User: The target is DNA polymerase III subunit chi from Gammaproteobacteria.

Target sequence: MTQIDFYTLADEQEAARLDFACRLIETIWRKGHQLYVFVDDDVAVAHLDELLWAFRADSFVPHARLDSQVQAPIHVGCDEAGGTHHDVLVNLAAQIPACFSRFERVTEIITADEQVLQNKREAWRFYRQRGYPLKHHDMRR

Starting binder: QKTKYYDVDGILAILVVLPGDFFKLVLLDKETGQPIRAYAFRNGKPVTYWGNKKVSEKVMKAIKEIVKKQ

Backbone model:
Amino acid sequence: MTQIDFYTLADEQEAARLDFACRLIETIWRKGHQLYVFVDDDVAVAHLDELLWAFRADSFVPHARLDSQVQAPIHVGCDEAGGTHHDVLVNLAAQIPACFSRFERVTEIITADEQVLQNKREAWRFYRQRGYPLKHHDMRR
Amino acid sequence: QKTKYYDVDGILAILVVLPGDFFKLVLLDKETGQPIRAYAFRNGKPVTYWGNKKVSEKVMKAIKEIVKKQ
Repeated sequence: MTQIDFYTLADEQEAARLDFACRLIETIWRKGHQLYVFVDDDVAVAHLDELLWAFRADSFVPHARLDSQVQAPIHVGCDEAGGTHHDVLVNLAAQIPACFSRFERVTEIITADEQVLQNKREAWRFYRQRGYPLKHHDMRR
Repeated sequence: QKTKYYDVDGILAILVVLPGDFFKLVLLDKETGQPIRAYAFRNGKPVTYWGNKKVSEKVMKAIKEIVKKQ
């Protein structure tokens, strides 16, 4: 059954959320997992694609846009149907993608931004009401 | 940021040009997507790398040509 992991950050900035996501994606990939990173739209796909290359000088996170049809262990996309990966979904979008239950794990990232916080409280209720195992990782100090 | 793709002998080379005369070159097996090697260059010189899997002489020559053009 899909495991849901929520990470709560102290920062309210979306840039901090995306930096955390890039580092988490790298960590998950280094453990041998394949990932789908779901974002809101094509603009967000382009932004995250650039950020995964640039967030650290020595990062070599092997990724490609889902719509490029390039084989890679990490795909970034805004397609709710997803691709062929089923290990980890990293959800950076406002919506829960239709493909979420095909993954072994789903990651949600919360910031102190009020809109993100409210949106992800709704996501928590959605998963809880459907009986998915939930784990909360409090990253605040 | 500018990304280019090269296919050399079944190896997909992803060139990513970054600000500050800096670029990364990531090599994947085109069929499986398995990462093989990666390099970072600043001011035309290698500053870091990842991976130790073997690549053919043909692939190494193509990598050097790509790097030279930057």

All structures and binding effects here are computed predictions, not measurements. How would binding shift if the binder took on Q1I and V26M?

Model: It would probably strengthen, making this variant the current lead. In the binder's third strand, Val26 rests against target Trp53, whereas Met26 also reaches Phe60 and Pro62. The longer, flexible side chain seems to fill this hydrophobic patch better. Binder Ile1 keeps glutamine's contact with target Glu50, and neither change is tested alone.

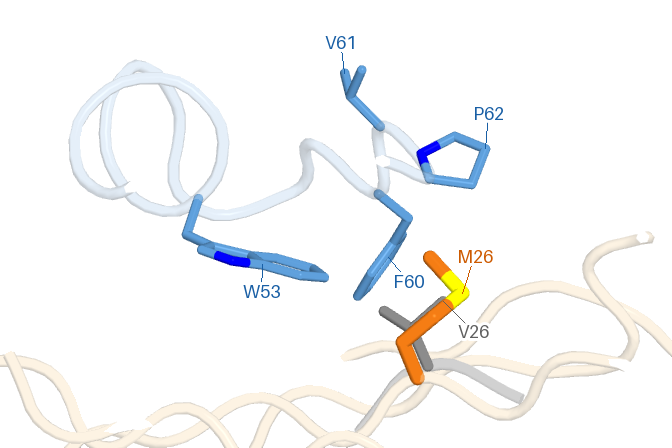
V26M, with the old side chain gray, the new one orange, and target Trp53, Phe60, Val61 and Pro62 blue. Here and below, any dashes link polar atoms that lie close in one sampled model; the text follows the consensus of the predictions, so the two can differ.

User: How do F22L and P35Y change affinity for the target?

Model: They probably lower it sharply. In the current lead, binder Phe22 lies against target Ala57, and binder Pro35, in a loop, meets target Pro62. The variant cannot be placed reliably on the target. Losing either the aromatic ring or proline's restraint on the loop could be responsible.

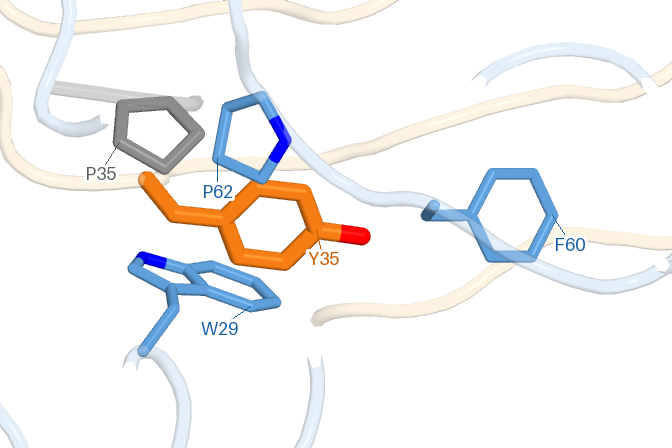
P35Y beside target Trp29, Phe60 and Pro62.

User: Can the variant with L15K and A38V out-bind the current lead?

Model: No, it is predicted to fall far short, with no dependable bound arrangement. In the current lead, binder Ala38 sits against target Phe60, while binder Leu15 makes no lasting target contact. A branched valine might fit poorly against the ring, or lysine might unsettle the binder's second strand.

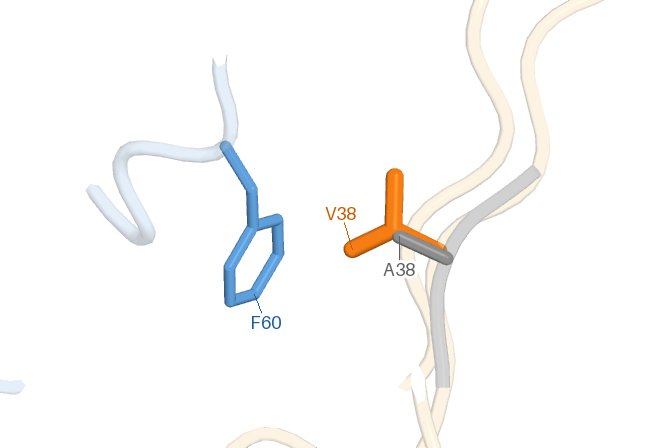
A38V beside target Phe60.

User: How would binding shift with L28V and Y39F?

Model: It would likely weaken greatly. Binder Leu28 grazes target Pro62, Gln71 and Ala72, while Val28 settles against target Val70. Binder position 39 loses its faint touch on target Phe60. Although binder Leu18 gains contact with target Trp53, binder Lys24 loses hydrogen bonds to target Ser59 and the Ala57 backbone, which may explain the drop.

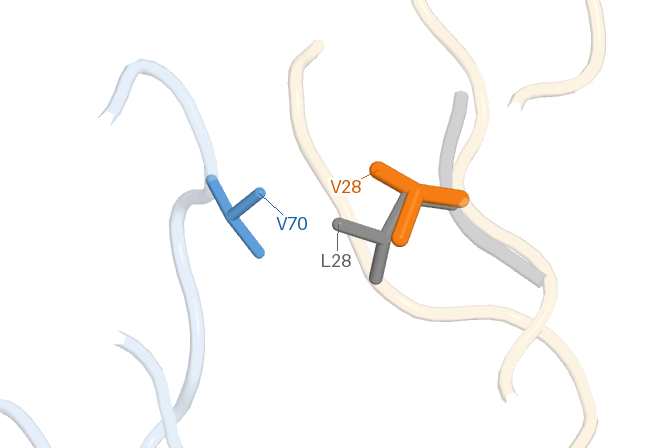
L28V near target Val70, with the old binder laid onto the new pose.

User: What do Y39F and A40W do to affinity?

Model: They probably lower it. In the binder's fourth strand, Ala40 touches target Phe60, and Trp40 adds target Asp58. Binder Pro35 gains target Pro73, while binder Phe39 again loses tyrosine's light contact. The added contacts bring no predicted benefit, perhaps because tryptophan is too bulky here or the tyrosine hydroxyl supports the binder's fold.

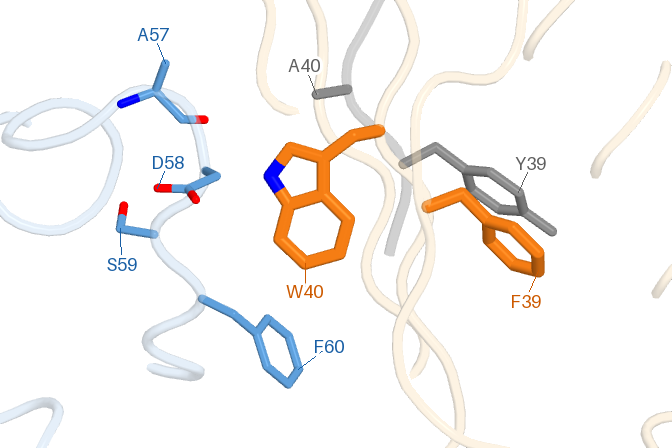
A40W and Y39F beside target Ala57, Asp58, Ser59 and Phe60.

User: Can the M26E variant out-bind the current lead?

Model: No, it is expected to bind far more weakly, and no reliable complex emerges. Binder Met26 lies against target Trp53, Phe60 and Pro62. Glutamate has similar reach, but burying its charge among those nonpolar rings would probably mean shedding water with little in return.

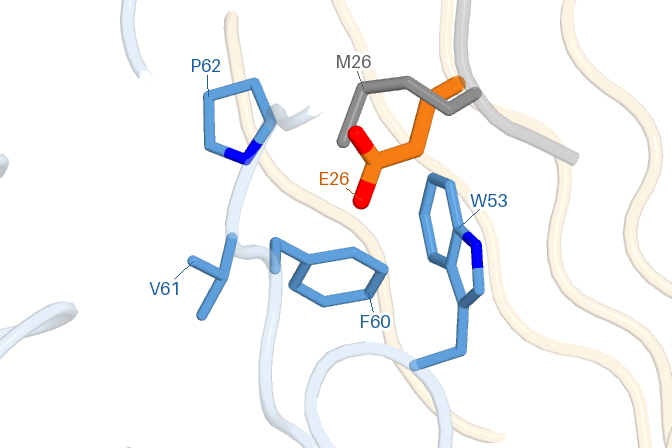
M26E among target Trp53, Phe60, Val61 and Pro62.

User: How would binding shift if the binder took on Y5Q and K24L?

Model: It would likely weaken severely, leaving the binder's placement uncertain. Binder Lys24 hydrogen-bonds to the target backbone at Trp53, Arg56, Ala57 and Ser59, bonds to the Ser59 side chain, and leans on Phe60. Its ammonium group suits a loop offering several oxygens, and leucine cannot replace those bonds. That is a plausible cause, though replacing binder Tyr5, which only brushes target Val70, may contribute.

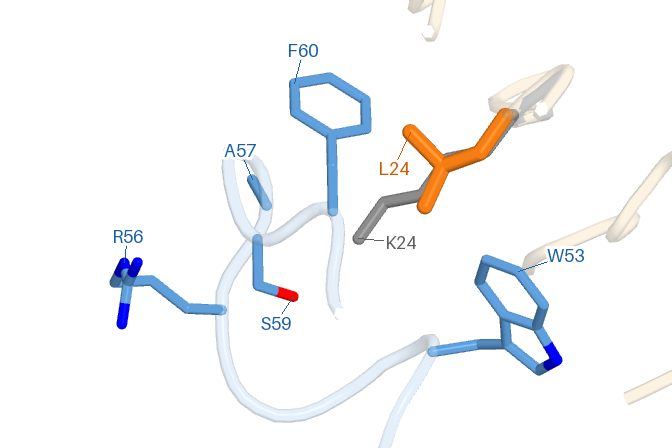
K24L with target Trp53, Arg56, Ala57, Ser59 and Phe60, the variant laid onto the earlier design's pose.

User: How do Y5F and Q34E change affinity?

Model: They probably raise it, and both carry forward into the current lead. Binder Phe5 lacks tyrosine's hydroxyl but brushes target Val70 just as lightly. Neither glutamine nor glutamate at binder loop position 34 holds a target contact, so the contacts do not explain the gain.

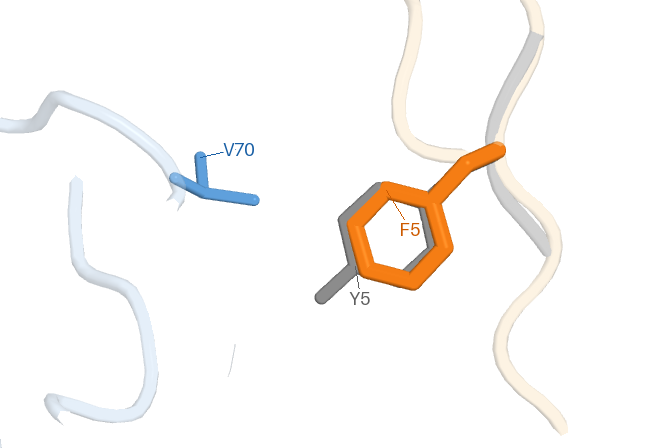
Y5F near target Val70.

User: Can the variant with L28Q and A40Q out-bind the current lead?

Model: No, its predicted binding falls far short. Binder Gln28 turns leucine's glancing contacts into packing against target Pro62 and a hydrogen bond to the His63 backbone. Binder Gln40 trades alanine's contact with target Phe60 for a bond to the Ala57 backbone. The binder shifts, gaining some contacts, but its Leu12, Met26 and Thr48 lose target Val70, Pro62 and Asp58, respectively. The new bonds apparently cannot repay the disturbed packing.

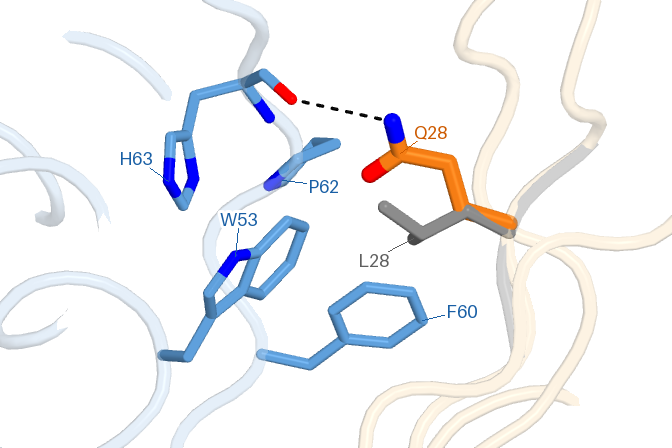
L28Q with target Trp53, Phe60, Pro62 and His63, the old binder laid onto the new pose.

User: How would binding shift with I1M?

Model: It would probably strengthen, and Met1 joins the current lead. Binder Ile1 touches only target Glu50, whereas methionine spans target Asp49, Glu50 and Trp53. Its longer, unbranched side chain seems able to lie along this helix and cover more of the tryptophan ring.

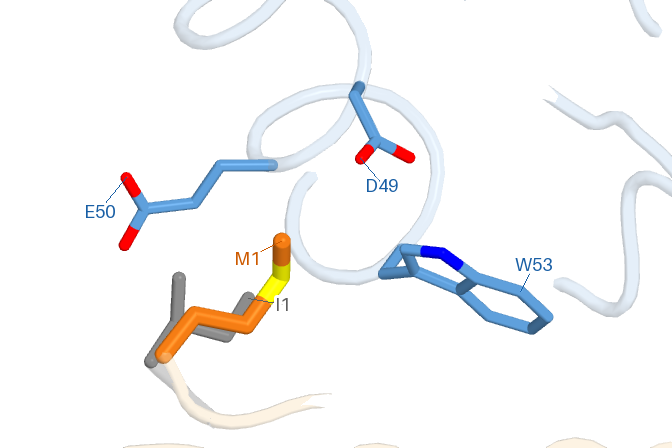
I1M beside target Asp49, Glu50 and Trp53.

User: How do R37A and A40V affect affinity?

Model: They probably lower it. Binder position 37 has no steady contact either way, and binder Val40 meets target Phe60 as alanine does. Binder Pro35 gains target Pro73, but binder Thr48 and Trp50 lose target Asp58 and Trp29, respectively. Valine may nudge the neighboring strand, although losing arginine could also matter.

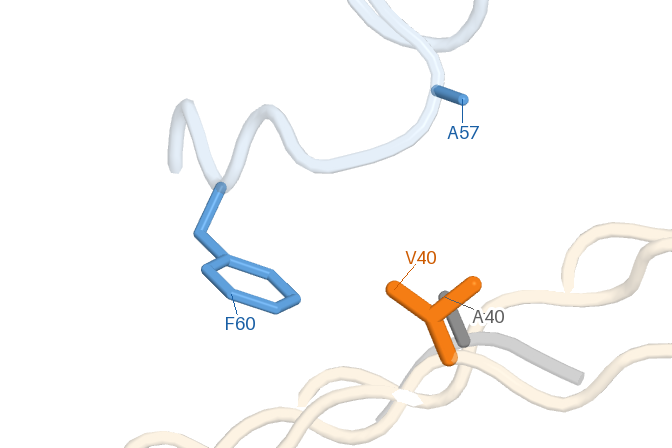
A40V beside target Ala57 and Phe60.

User: Can the variant with F5K and L12F out-bind the current lead?

Model: No, it is predicted to bind much more weakly. Binder position 12 still rests on target Val70 and binder position 5 still skims it, so the contacts offer no explanation. Lysine may be a poor substitute for a nonpolar ring, or phenylalanine may fit less well than leucine.

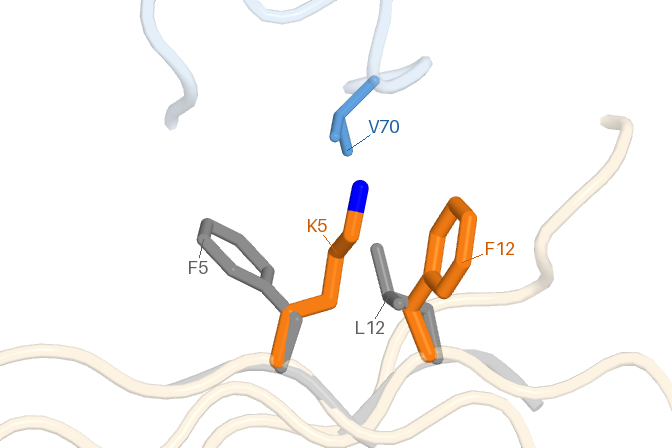
L12F and F5K near target Val70.

User: How would binding shift if the binder took on T48F?

Model: It would probably not shift, so the current lead keeps Thr48. Both side chains, on the binder's fifth strand, contact target Asp58 and Phe60. Binder Pro35 gains target Phe60 and Pro73 while binder Ala40 loses Phe60, suggesting that the ring redistributes packing without improving it.

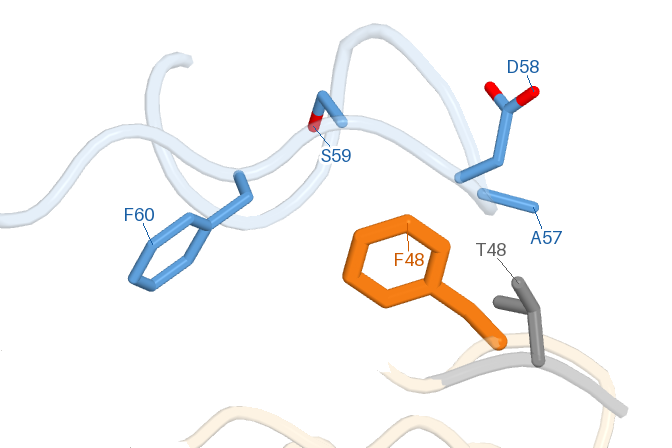
T48F beside target Ala57, Asp58, Ser59 and Phe60.

User: How do E31K and A38Y change affinity?

Model: They probably leave it about unchanged, and neither is kept. Binder position 31 grazes target Gln71 with either charge. Binder Tyr38 adds target Ser59 to alanine's Phe60 contact, and binder Pro35 gains target Phe60 and Pro73. However, binder Ala40 and Thr48 lose Phe60, and binder Trp50 loses target Trp29. These gains and losses may cancel.

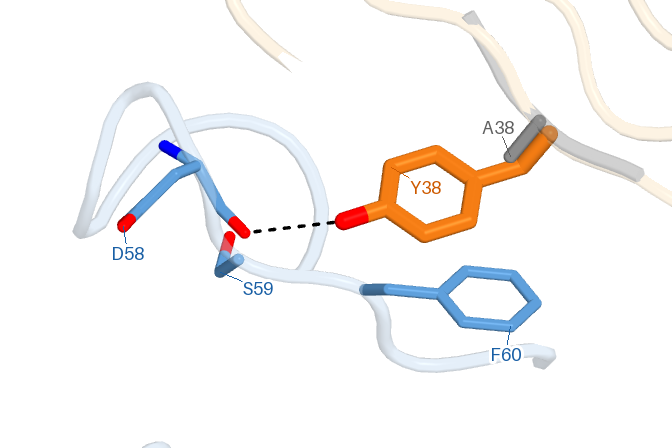
A38Y beside target Asp58, Ser59 and Phe60.

User: Can the variant with P35I and T48F out-bind the current lead?

Model: No, it is expected to fall far short. Binder Ile35 adds target Phe60 and Pro73 to proline's Pro62 contact, and binder Phe48 adds target Ser59. Meanwhile, binder Lys24 loses a hydrogen bond to Ser59, and binder Ala40 loses Phe60. Since T48F alone is about neutral, replacing the rigid proline is the likely problem, by itself or in combination.

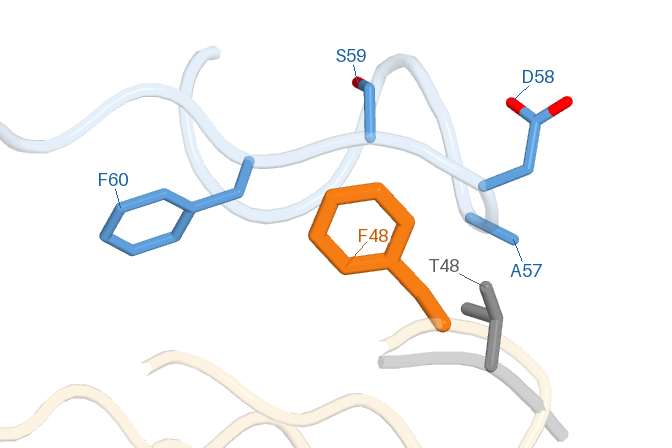
T48F with target Ala57, Asp58, Ser59 and Phe60.

User: How would binding shift with G33K and A38V?

Model: It would likely weaken greatly, with no trustworthy placement on the target. In the current lead, binder Gly33 skims target Gln71, Ala72 and Pro73, and binder Ala38 meets target Phe60. Both variants containing A38V fare badly while the one with tyrosine there ties, hinting that branching near the backbone matters more than size. Losing glycine's flexibility could also hurt.

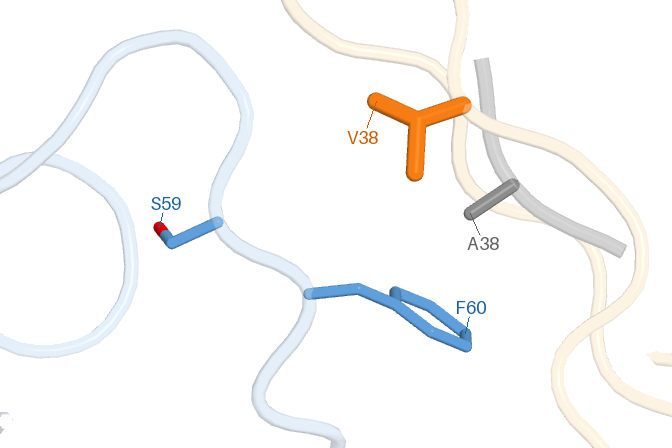
A38V beside target Ser59 and Phe60.

User: What do M1I and E31S do to affinity?

Model: They probably lower it. Binder Ile1 retains target Glu50 but gives up Asp49 and Trp53, while binder Ser31 grazes target Gln71 as glutamate does. Undoing the earlier methionine gain could be enough to explain this.

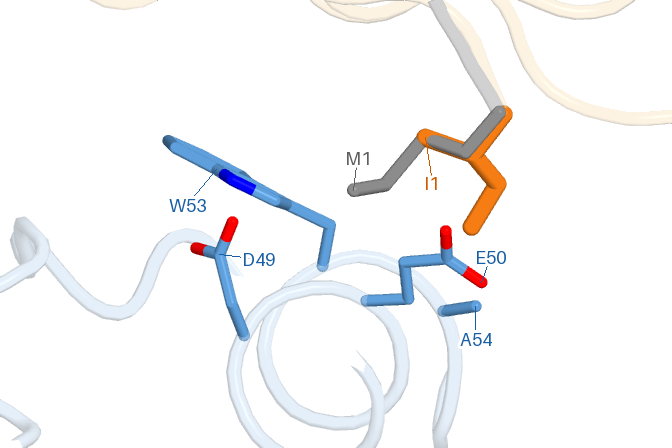
M1I beside target Asp49, Glu50, Trp53 and Ala54.

User: Can the variant with V16L and E31P out-bind the current lead?

Model: No, its computed binding is far weaker. Binder position 16 still rests against target Trp53, binder position 31 still brushes target Gln71, and binder Pro35 gains target Trp29. The contacts leave the loss unexplained, though leucine might crowd the tryptophan or proline might distort the binder's loop.

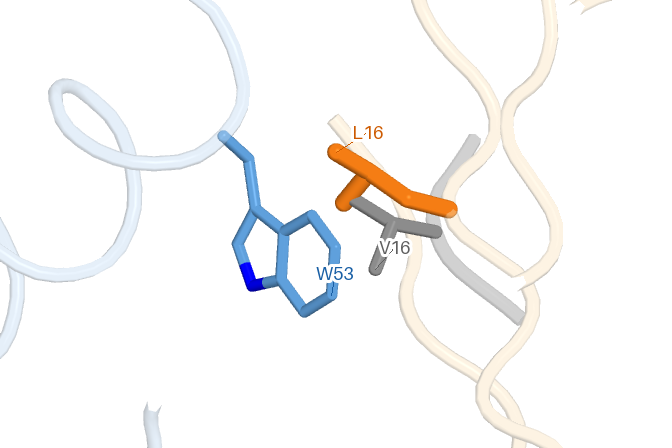
V16L beside target Trp53.

User: How would binding shift if the binder took on M1H and K30R?

Model: It would likely weaken. Binder His1 keeps target Glu50 but loses Asp49 and Trp53, perhaps because its polar ring cannot follow the helix as methionine does. Binder position 30 stays positive and only skims target Gln71, though its effect cannot be separated.

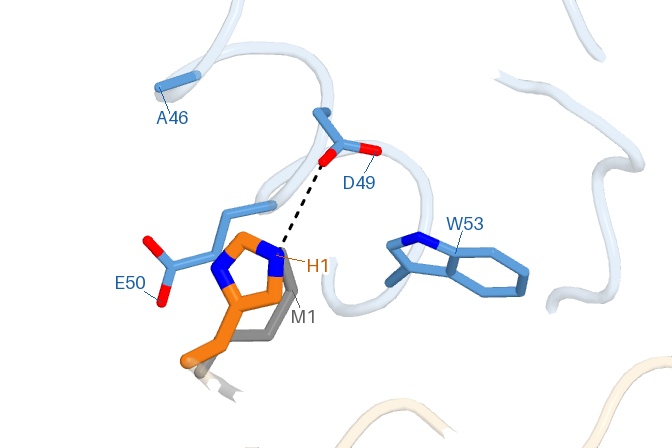
M1H beside target Ala46, Asp49, Glu50 and Trp53.

User: Which design comes out best overall?

Model: The one carrying Q1M, Y5F, V26M and Q34E relative to the start. It is predicted to bind far better than the starting binder, and its interface is modelled with confidence.

Final binder: MKTKFYDVDGILAILVVLPGDFFKLMLLDKETGEPIRAYAFRNGKPVTYWGNKKVSEKVMKAIKEIVKKQ

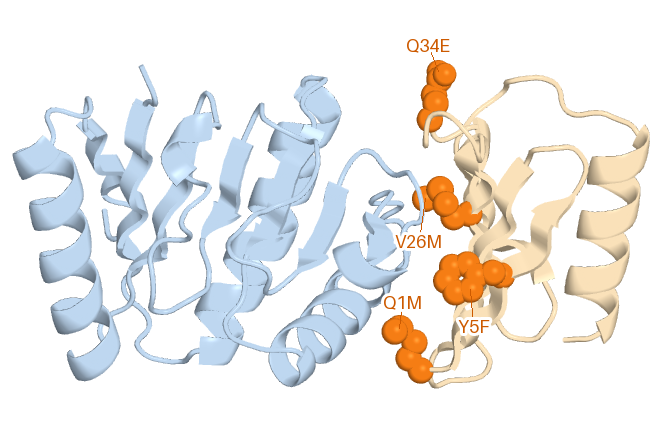
The final complex, with the target pale blue, the binder pale orange, and side chains that differ from the start as orange spheres.

User: What does this target want from a binder?

Model: The predictions favor nonpolar coverage of target Trp53, Phe60 and Pro62, alongside hydrogen bonds to the target loop from Arg56 to Ser59. Flexible methionines suit binder position 26, which touches all three rings, and position 1, which reaches Trp53. Lysine at binder position 24 supplies the hydrogen bonds.

Around that center, binder Ile14, Val16 and Leu18 cover target Trp53, while binder Ala38, Ala40, Thr48 and Trp50 surround target Phe60. Binder Leu12 and Phe22 meet target Val70 and Ala57, respectively. Evidence from paired changes also favors keeping the binder's small Ala40, rigid Pro35 and an aromatic ring at position 5.

On the binder, the predictions argue against glutamate at 26 and isoleucine at 1 and, less directly, against histidine at 1, valine at 38 and losing Lys24's bonds. Extra contacts tend not to improve predicted binding when they displace existing ones.